# Minibinder mutations against a Pseudonocardia methyltransferase

The target is methylated-DNA-[protein]-cysteine S-methyltransferase from Pseudonocardia.

Target sequence: MTTTAGIRPTLVHDTTLGPVTLSASPQGLTRLRFGHPSDPARTSAPVAGSPEQRLLDRAVEELDEYLLGLRTDLEVPVDLSGVGPPHRAVLDALRQVGYGRTAAYAELARTAGLVTDGPRRAGAACARNPVLVVIPCHRIVASDGALTGYAGGLPIKRALLALERGQFSLDTAVPAG

Starting binder: NLVEEALEHFEKFEEKLSERAKRNFRNIMRQARERRRREEGGEEGGESEEERERKRARMEKFLRLFIRAMRRRERREQ

Folding the sequences together gives this model.
């Protein structure tokens, strides 16, 4: 077996919210995070003409349109095959929270079938969301509406929620660069 | 001028955009025109030079990305 296993086809894309790093498998996006790669040695440019190249190209187009307010649905496939069942259930439930809507952590937990300590477990799963934006953990808020955390940082969570409410402003805490 | 070019593309596509998307675009354009007037008039509303530079850069990035996205959509619809 070669040592190329574990090298992820990856690109860094400049957006209105700063750099975004995206990775893909032949089946779909496996990562979307704000910022630069944390482990660049485990990434490589996608091979020209590959399914990963096509998926990444599609993802950046959809992401650009979404962040510009021109698109409400991100249709690029995600590949969650590396995510275990309880975590996977929360990620699947997150995808049911529609554009412009929010849900409480307890509601997410119920949808995901988490019984014991559901809201805390749902929040932990949101913190480990591998594909930000496309899996919309930014839409989950406390029952009183408070923004308690976001894997991409609270300034970005605020910007995404404002975008979805038609209230986006470049003066809101959007990272420069 | 980026502001004028972005407006031209918006006007071509306006009927195909949701009300939410139109509102977001108009908010951004209002901010772009306000910033331009302040810079031409030399007014500094309590912002540091660094802060103004960052806002200018974000605005220009938004406008360039918007124009690029609109050109892609126009090609797809032909």
């Amino acid at each position: 077996m070669t040592t190329t296993a574990g090298i992820r086809p990856t690109l860094v894309h400049d957006t209105t919210l700063g750099p975004v790093t995206l990775s893909a498998s032949p089946q779909g996006l496996t990562r979307l995070r704000f910022g630069h790669p944390s482990d660049p040695a485990r990434t490589s440019a996608p091979v020209a003409g590959s399914p990963e190249q096509r998926l990444l190209d599609r993802a950046v187009e959809e992401l650009d349109e979404y962040l510009l307010g021109l698109r409400t649905d991100l249709e690029v496939p995600v590949d969650l095959s590396g995510v275990g069942p309880p975590h996977r259930a929360v990620l699947d439930a997150l995808r049911q929270v529609g554009y412009g809507r929010t849900a409480a952590y307890a509601e997410l937990a119920r949808t995901a079938g988490l019984v014991t300590d559901g809201p805390r477990r749902a929040g932990a799963a949101c913190a480990r969301n591998p594909v930000l934006v496309v899996i919309p953990c930014h839409r989950i808020v406390a029952s009183d509406g408070a923004l308690t955390g976001y894997a991409g940082g609270l300034p970005i969570k605020r910007a995404l929620l404002a975008l979805e409410r038609g209230q986006f402003s470049l003066d809101t805490a959007v990272p420069a660069g | 001028n980026l502001v004028e070019e972005a407006l031209e593309h918006f006007e071509k596509f306006e009927e195909k955009l949701s009300e939410r998307a139109k509102r977001n675009f108009r908010n951004i354009m209002r901010q772009a025109r306000e910033r331009r007037r302040r810079e031409e008039g030399g007014e500094e509303g309590g912002e540091s030079e660094e802060e103004r530079e960052r806002k200018r850069a974000r605005m220009e990035k938004f406008l360039r990305l918007f124009i690029r996205a609109m050109r892609r959509r126009e090609r797809r619809e032909q």

All structures and binding changes here are computational predictions, not laboratory measurements.

## Helix 3 and the binder's N-terminus

Design 1. Lys61, in binder helix 3, forms a salt bridge with target Asp14. What does Lys61Glu do?

Prediction: The mutation is predicted to weaken binding, so the starting binder remains the running best. Glu61 only grazes target Asp14 and Thr15, probably because an attractive charge pair has become a repulsive one.

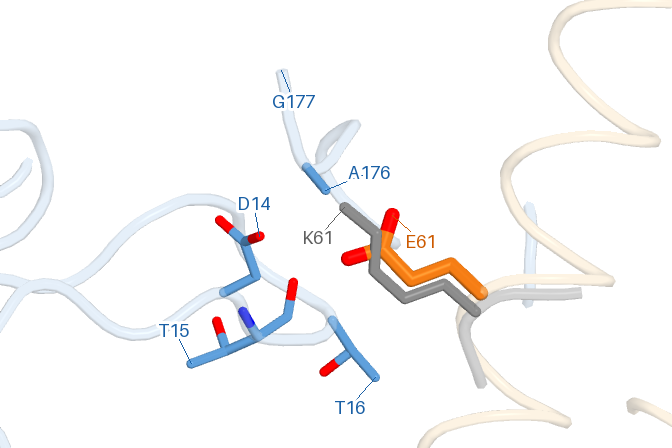
Lys61Glu near target Asp14, Thr15 and Thr16, with the old side chain gray, the new one orange and target residues blue. In every panel, a dashed line is a polar contact in that particular model; the discussion ignores those that don't recur across predictions.

Design 2. The binder's Asn1 sits in a loop with no lasting target contact. Does Asn1Gly matter?

Prediction: Modelled binding is essentially unchanged, and the mutation is dropped. Glycine makes no lasting contact either.

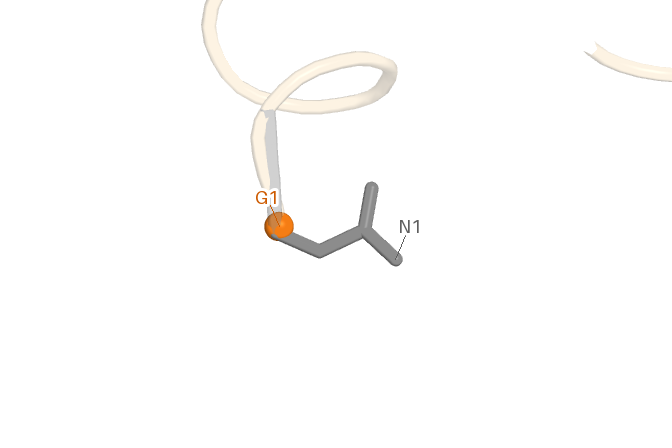
Asn1Gly, with no target residue close enough to draw.

Design 3. In helix 3, Phe62 packs against target Thr16, Leu68 and Leu170, while Ala69 brushes target Leu68 and Leu70. What follows from Phe62Val with Ala69Val?

Prediction: Together they are predicted to strengthen binding, giving a new running best. Val62 contacts target Thr16, Phe168 and Leu170, and Val69 rests on target Leu68. Shrinking one side chain and enlarging another may seat the helix better, though neither mutation can be credited alone.

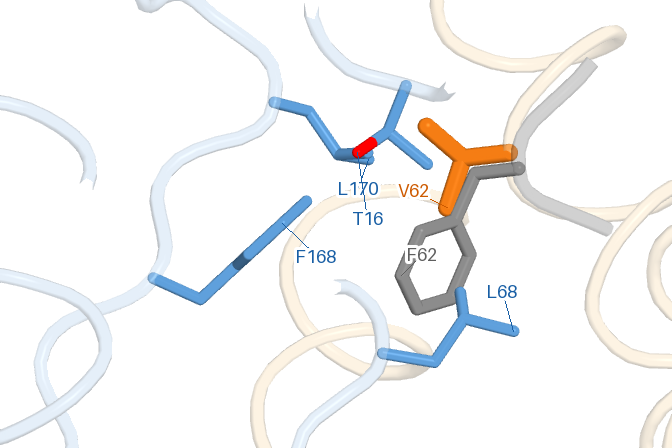
Phe62Val with target Thr16, Leu68, Phe168 and Leu170.

## Helix 2 and its neighbours in helix 3

Design 4. In helix 2, Asn24 hydrogen-bonds to the backbone of target Leu68, and Gln31 to that of target Phe168 and Leu170. How do Asn24Tyr and Gln31Tyr fare?

Prediction: The pair is predicted to weaken binding and is discarded. Both rings touch target Phe168 and nearby leucines, but the amides' hydrogen bonds disappear. The added packing apparently fails to compensate.

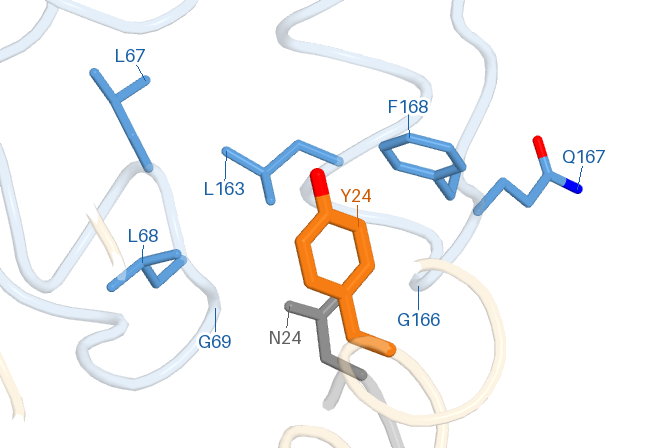
Asn24Tyr with target Leu68, Leu163, Gln167 and Phe168.

Design 5. Asn24Gln lengthens the binder amide that bonds to target Leu68. What is the effect?

Prediction: Computed binding stays about level, and design 3 remains the running best. Gln24 keeps the bond and packs along target Leu68 to Leu70 and Phe168. Losses elsewhere, including binder Asn27's bond to target Phe168, may offset this.

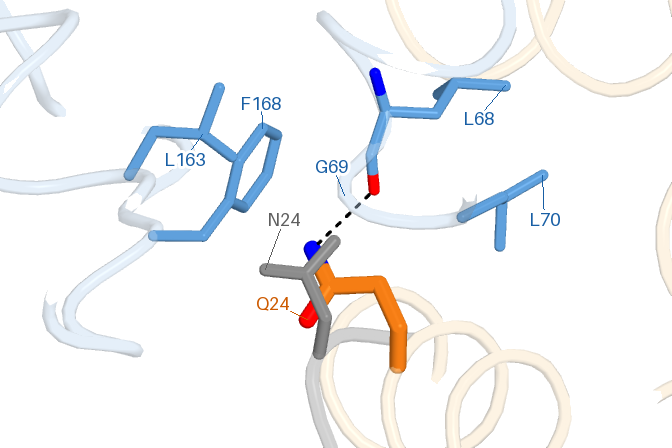
Asn24Gln with target Leu68, Gly69, Leu70 and Phe168.

Design 6. Ala21 in helix 2 touches target Leu70, Lys61 pairs with target Asp14, and Phe66 in helix 3 covers target Leu68 and Leu70. What about Ala21His, Lys61Arg and Phe66His?

Prediction: This set is predicted to weaken binding greatly and is dropped. His21 bonds to the backbone of target Leu70 and Arg71, Arg61 trades the salt bridge for target Thr15's backbone, and His66 touches only target Leu70. The lost charge pair and a polar ring among leucines are both plausible costs.

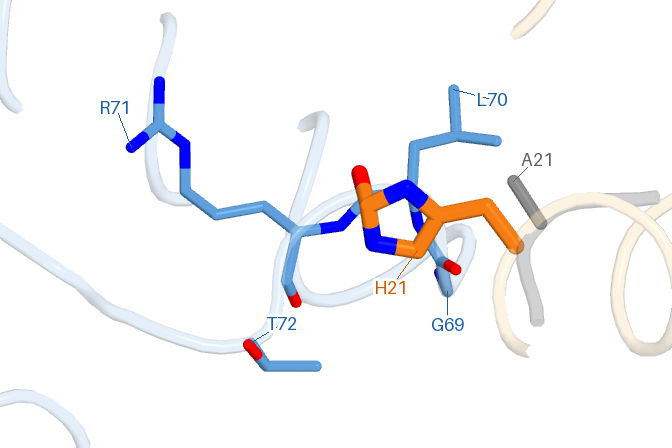
Ala21His with target Gly69, Leu70, Arg71 and Thr72.

Design 7. The binder's Phe66 lies against target Leu68 and Leu70. What does Phe66Leu do alone?

Prediction: It is predicted to strengthen binding and becomes the running best. Leu66 touches only target Leu68, while binder Lys61 gains a bond to target Thr15's backbone and binder Val69 reaches target Asp64. A smaller, still hydrophobic side chain may let helix 3 settle closer.

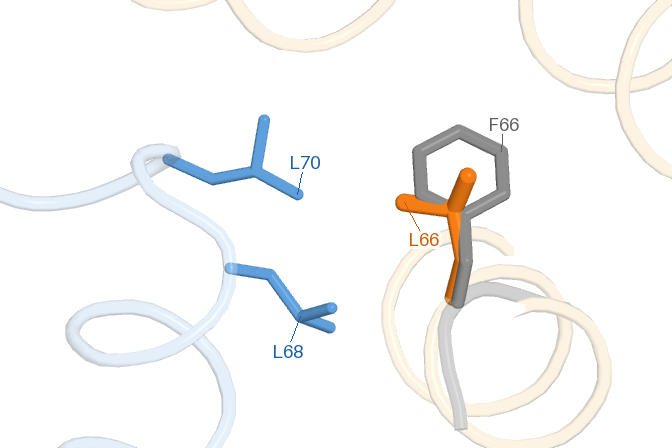
Phe66Leu with target Leu68 and Leu70.

## Around the target's Thr16 and Leu170

Design 8. Arg20 in helix 2 rests on target Thr72 and Tyr99. In helix 3, Arg58 bonds to the backbone of target Thr16, Ser169 and Leu170, and Val69 contacts target Asp64 and Leu68. What comes of Arg20Glu, Arg58Lys and Val69Ile?

Prediction: Little changes in predicted binding, so none is kept. Glu20 hydrogen-bonds to target Tyr99, Lys58 bonds to target Thr172's backbone, and Ile69 packs on target Asp64, Glu65 and Leu70. New contacts seem to balance lost ones.

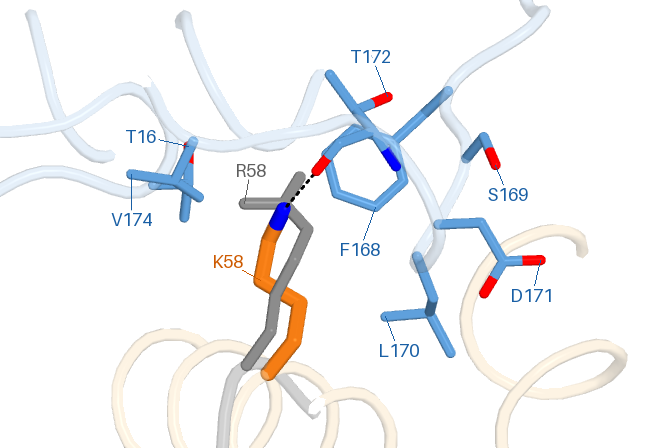
Arg58Lys with target Thr16, Ser169, Leu170 and Thr172.

Design 9. Glu19, in helix 2, has no persistent target contact. Does Glu19Asp register?

Prediction: Modelled binding is much the same, and design 7 stands. Asp19 keeps the charge and likewise finds no steady partner.

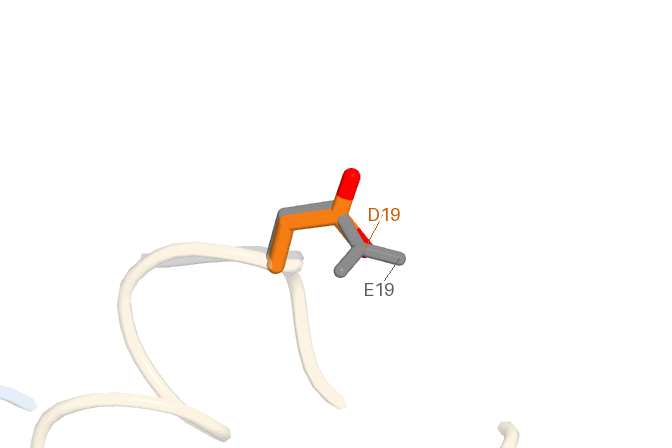
Glu19Asp, with no target residue near enough to show.

Design 10. Ile28 in helix 2 touches target Phe168, and binder Arg58 bonds to backbone at target Thr16, Ser169 and Leu170. How do Ile28Leu and Arg58Tyr compare?

Prediction: They leave expected binding about the same and are not carried forward. Leu28 adds target Leu170, while Tyr58 keeps the bond to target Thr16 and packs on target Leu170, Ala173 and Val174. That packing may replace the missing bonds.

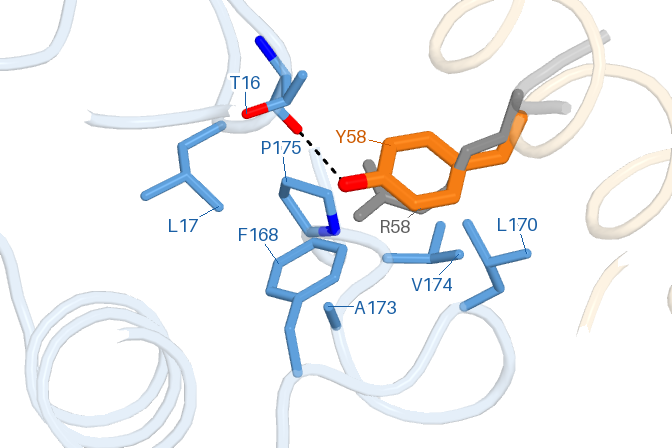
Arg58Tyr with target Thr16, Leu170, Ala173 and Val174.

Design 11. The binder's Gln31 and Arg58 both bond to backbone around target Leu170, and Arg76 in helix 3 pairs with target Glu65. What do Gln31Asn, Arg58Glu and Arg76Lys do?

Prediction: They are predicted to weaken binding sharply and are discarded. Asn31 bonds to target Ser169 instead, Lys76 switches to target Glu61, and Glu58 barely reaches the target. Binder Lys61 also loses its salt bridge. Glutamate cannot donate hydrogen bonds to backbone carbonyls, a likely but unisolated cost.

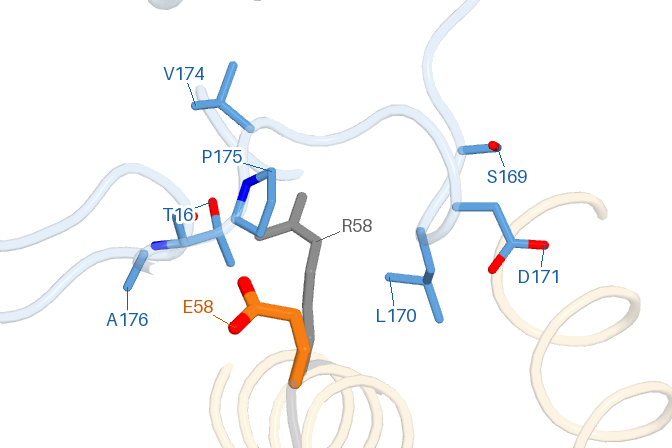
Arg58Glu with target Thr16, Leu170, Val174, Pro175 and Ala176.

Design 12. Binder Arg58 links the target's Thr16 and Leu170 loops through their backbones. What happens with Arg58His alone?

Prediction: Histidine is predicted to weaken binding, so arginine stays. His58 packs on target Leu170 and Ala173 without hydrogen bonding. Since the lysine and tyrosine designs each kept a backbone bond and held level, such a bond seems valuable here.

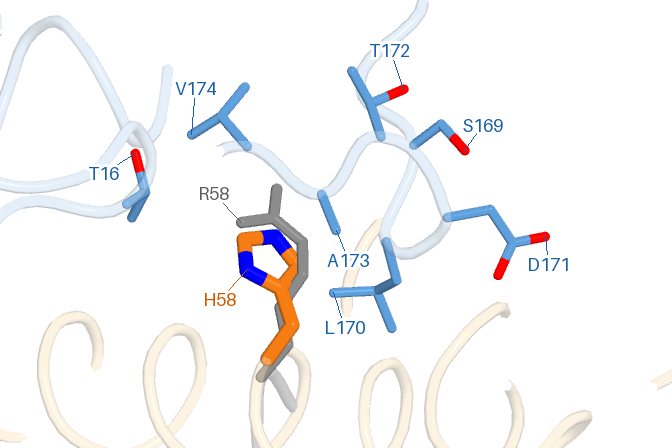
Arg58His with target Thr16, Ser169, Leu170 and Ala173.

Design 13. Binder Arg20 contacts target Thr72 and Tyr99. In helix 3, Val62 contacts target Phe168 and Leu170, and Leu65 contacts target Thr15 and Thr16. What about Arg20Ala, Val62Arg and Leu65Ser?

Prediction: The combination is predicted to weaken binding severely and is dropped. Ala20 hardly touches the target, and Ser65 contacts target Leu68 instead of the threonines. Arg62 bonds to the backbone of target Ser169, Leu170 and Thr172, apparently displacing binder Arg58. Lost hydrophobic packing may also contribute.

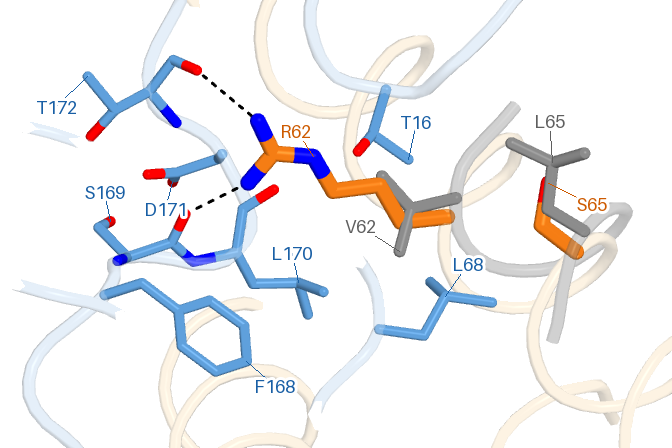
Val62Arg and Leu65Ser with target Thr16, Leu68, Phe168 and Leu170.

## Along the target's Glu61 to Leu70 stretch

Design 14. With Leu66 in the binder, Asn24 bonds to target Gly69's backbone. What does Asn24Gln do in this setting?

Prediction: Again, computed binding hardly moves, and the mutation is not kept. Gln24 bonds to target Leu68's backbone and packs more widely, but binder Ala21, Asn27 and Arg58 lose contacts, perhaps cancelling the gain.

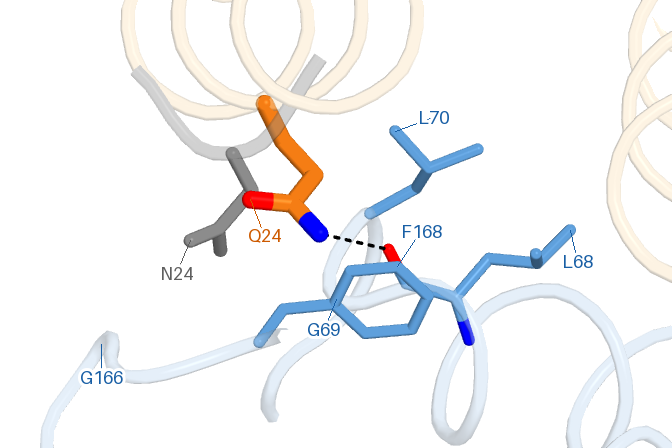
Asn24Gln with target Leu68, Gly69, Leu70 and Phe168.

Design 15. Binder Asn24 bonds to target Gly69, Arg58 to backbone at target Thr16, Ser169 and Leu170, and Arg72 in helix 3 pairs with target Glu61. What follows from Asn24Gln, Arg58Gln and Arg72Asn?

Prediction: The trio is predicted to strengthen binding and becomes the running best. Gln24 bonds to target Leu68's backbone, Gln58 keeps only the bond to target Thr16, and Asn72 touches target Glu61 without a salt bridge. Binder Arg20 gains a bond to target Tyr99. Asn24Gln alone made little difference, suggesting that the arginine replacements matter, but the contacts do not clearly explain why.

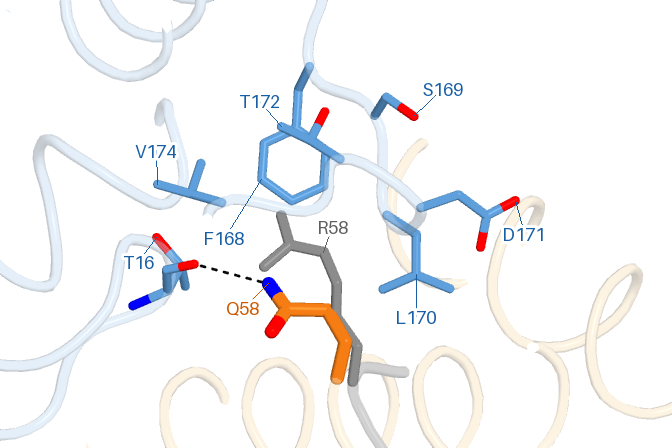
Arg58Gln with target Thr16, Ser169 and Leu170.

Design 16. Arg35 in helix 2 skims target Leu170 and Asp171, and binder Asn72 rests on target Glu61. What do Arg35Leu and Asn72Arg do?

Prediction: They are predicted to weaken binding substantially, so design 15 stands. Leu35 barely meets target Asp171. Arg72 forms a salt bridge with target Asp64, yet binder Arg20 loses its bond to target Tyr99. The contacts explain little of so large a drop, and either mutation could be responsible.

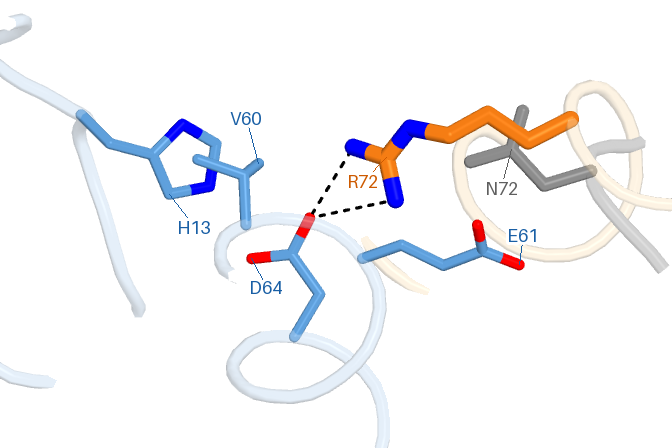
Asn72Arg with target His13, Val60, Glu61 and Asp64.

Design 17. Arg73 in helix 3 pairs with target Glu65 and bonds to target Leu70's backbone. How does Arg73Met fare?

Prediction: Expected binding is about unchanged, and arginine is retained. Met73 simply packs against target Glu65, suggesting that those polar contacts are dispensable.

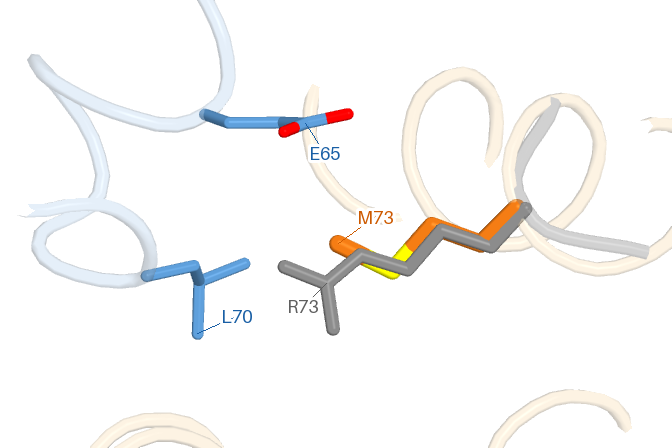
Arg73Met with target Glu65 and Leu70.

## What the target wants from a binder

Design 15 is the overall best, predicted to bind far better than the start through a confidently modelled interface. It carries Asn24Gln, Arg58Gln, Phe62Val, Phe66Leu, Ala69Val and Arg72Asn.

Final binder: NLVEEALEHFEKFEEKLSERAKRQFRNIMRQARERRRREEGGEEGGESEEERERKRAQMEKVLRLLIRVMRNRERREQ

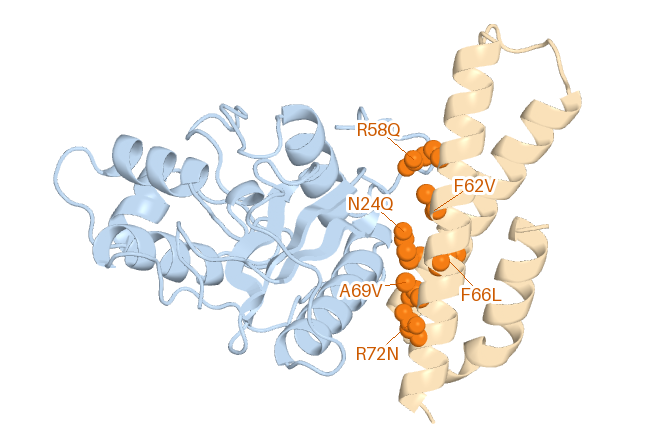
The final complex, with the target pale blue, the binder pale orange and side chains that differ from the start as orange spheres.

The predictions favor a core of aliphatic side chains. Binder Ile28, Met59, Val62, Leu65, Leu66 and Val69 cover target Thr15, Thr16, Leu68, Phe168 and Leu170, with leucine preferred to phenylalanine at 66.

Around this core, they favor hydrogen bonds to the target's backbone, supplied by glutamines at binder positions 24, 31 and 58. They also favor binder Lys61 opposite target Asp14. The best design has Arg20 against target Tyr99 and neutral Asn72 against target Glu61, though neither was tested alone. Binder positions 1, 19 and 73 tolerate the substitutions tried.

The clearest things to avoid are binder Glu61 and His58. Mutations made in combination also argue, less firmly, against tyrosines at 24 and 31, glutamate at 58, polar or charged residues at 62, 65 and 66, and Leu35 together with Arg72.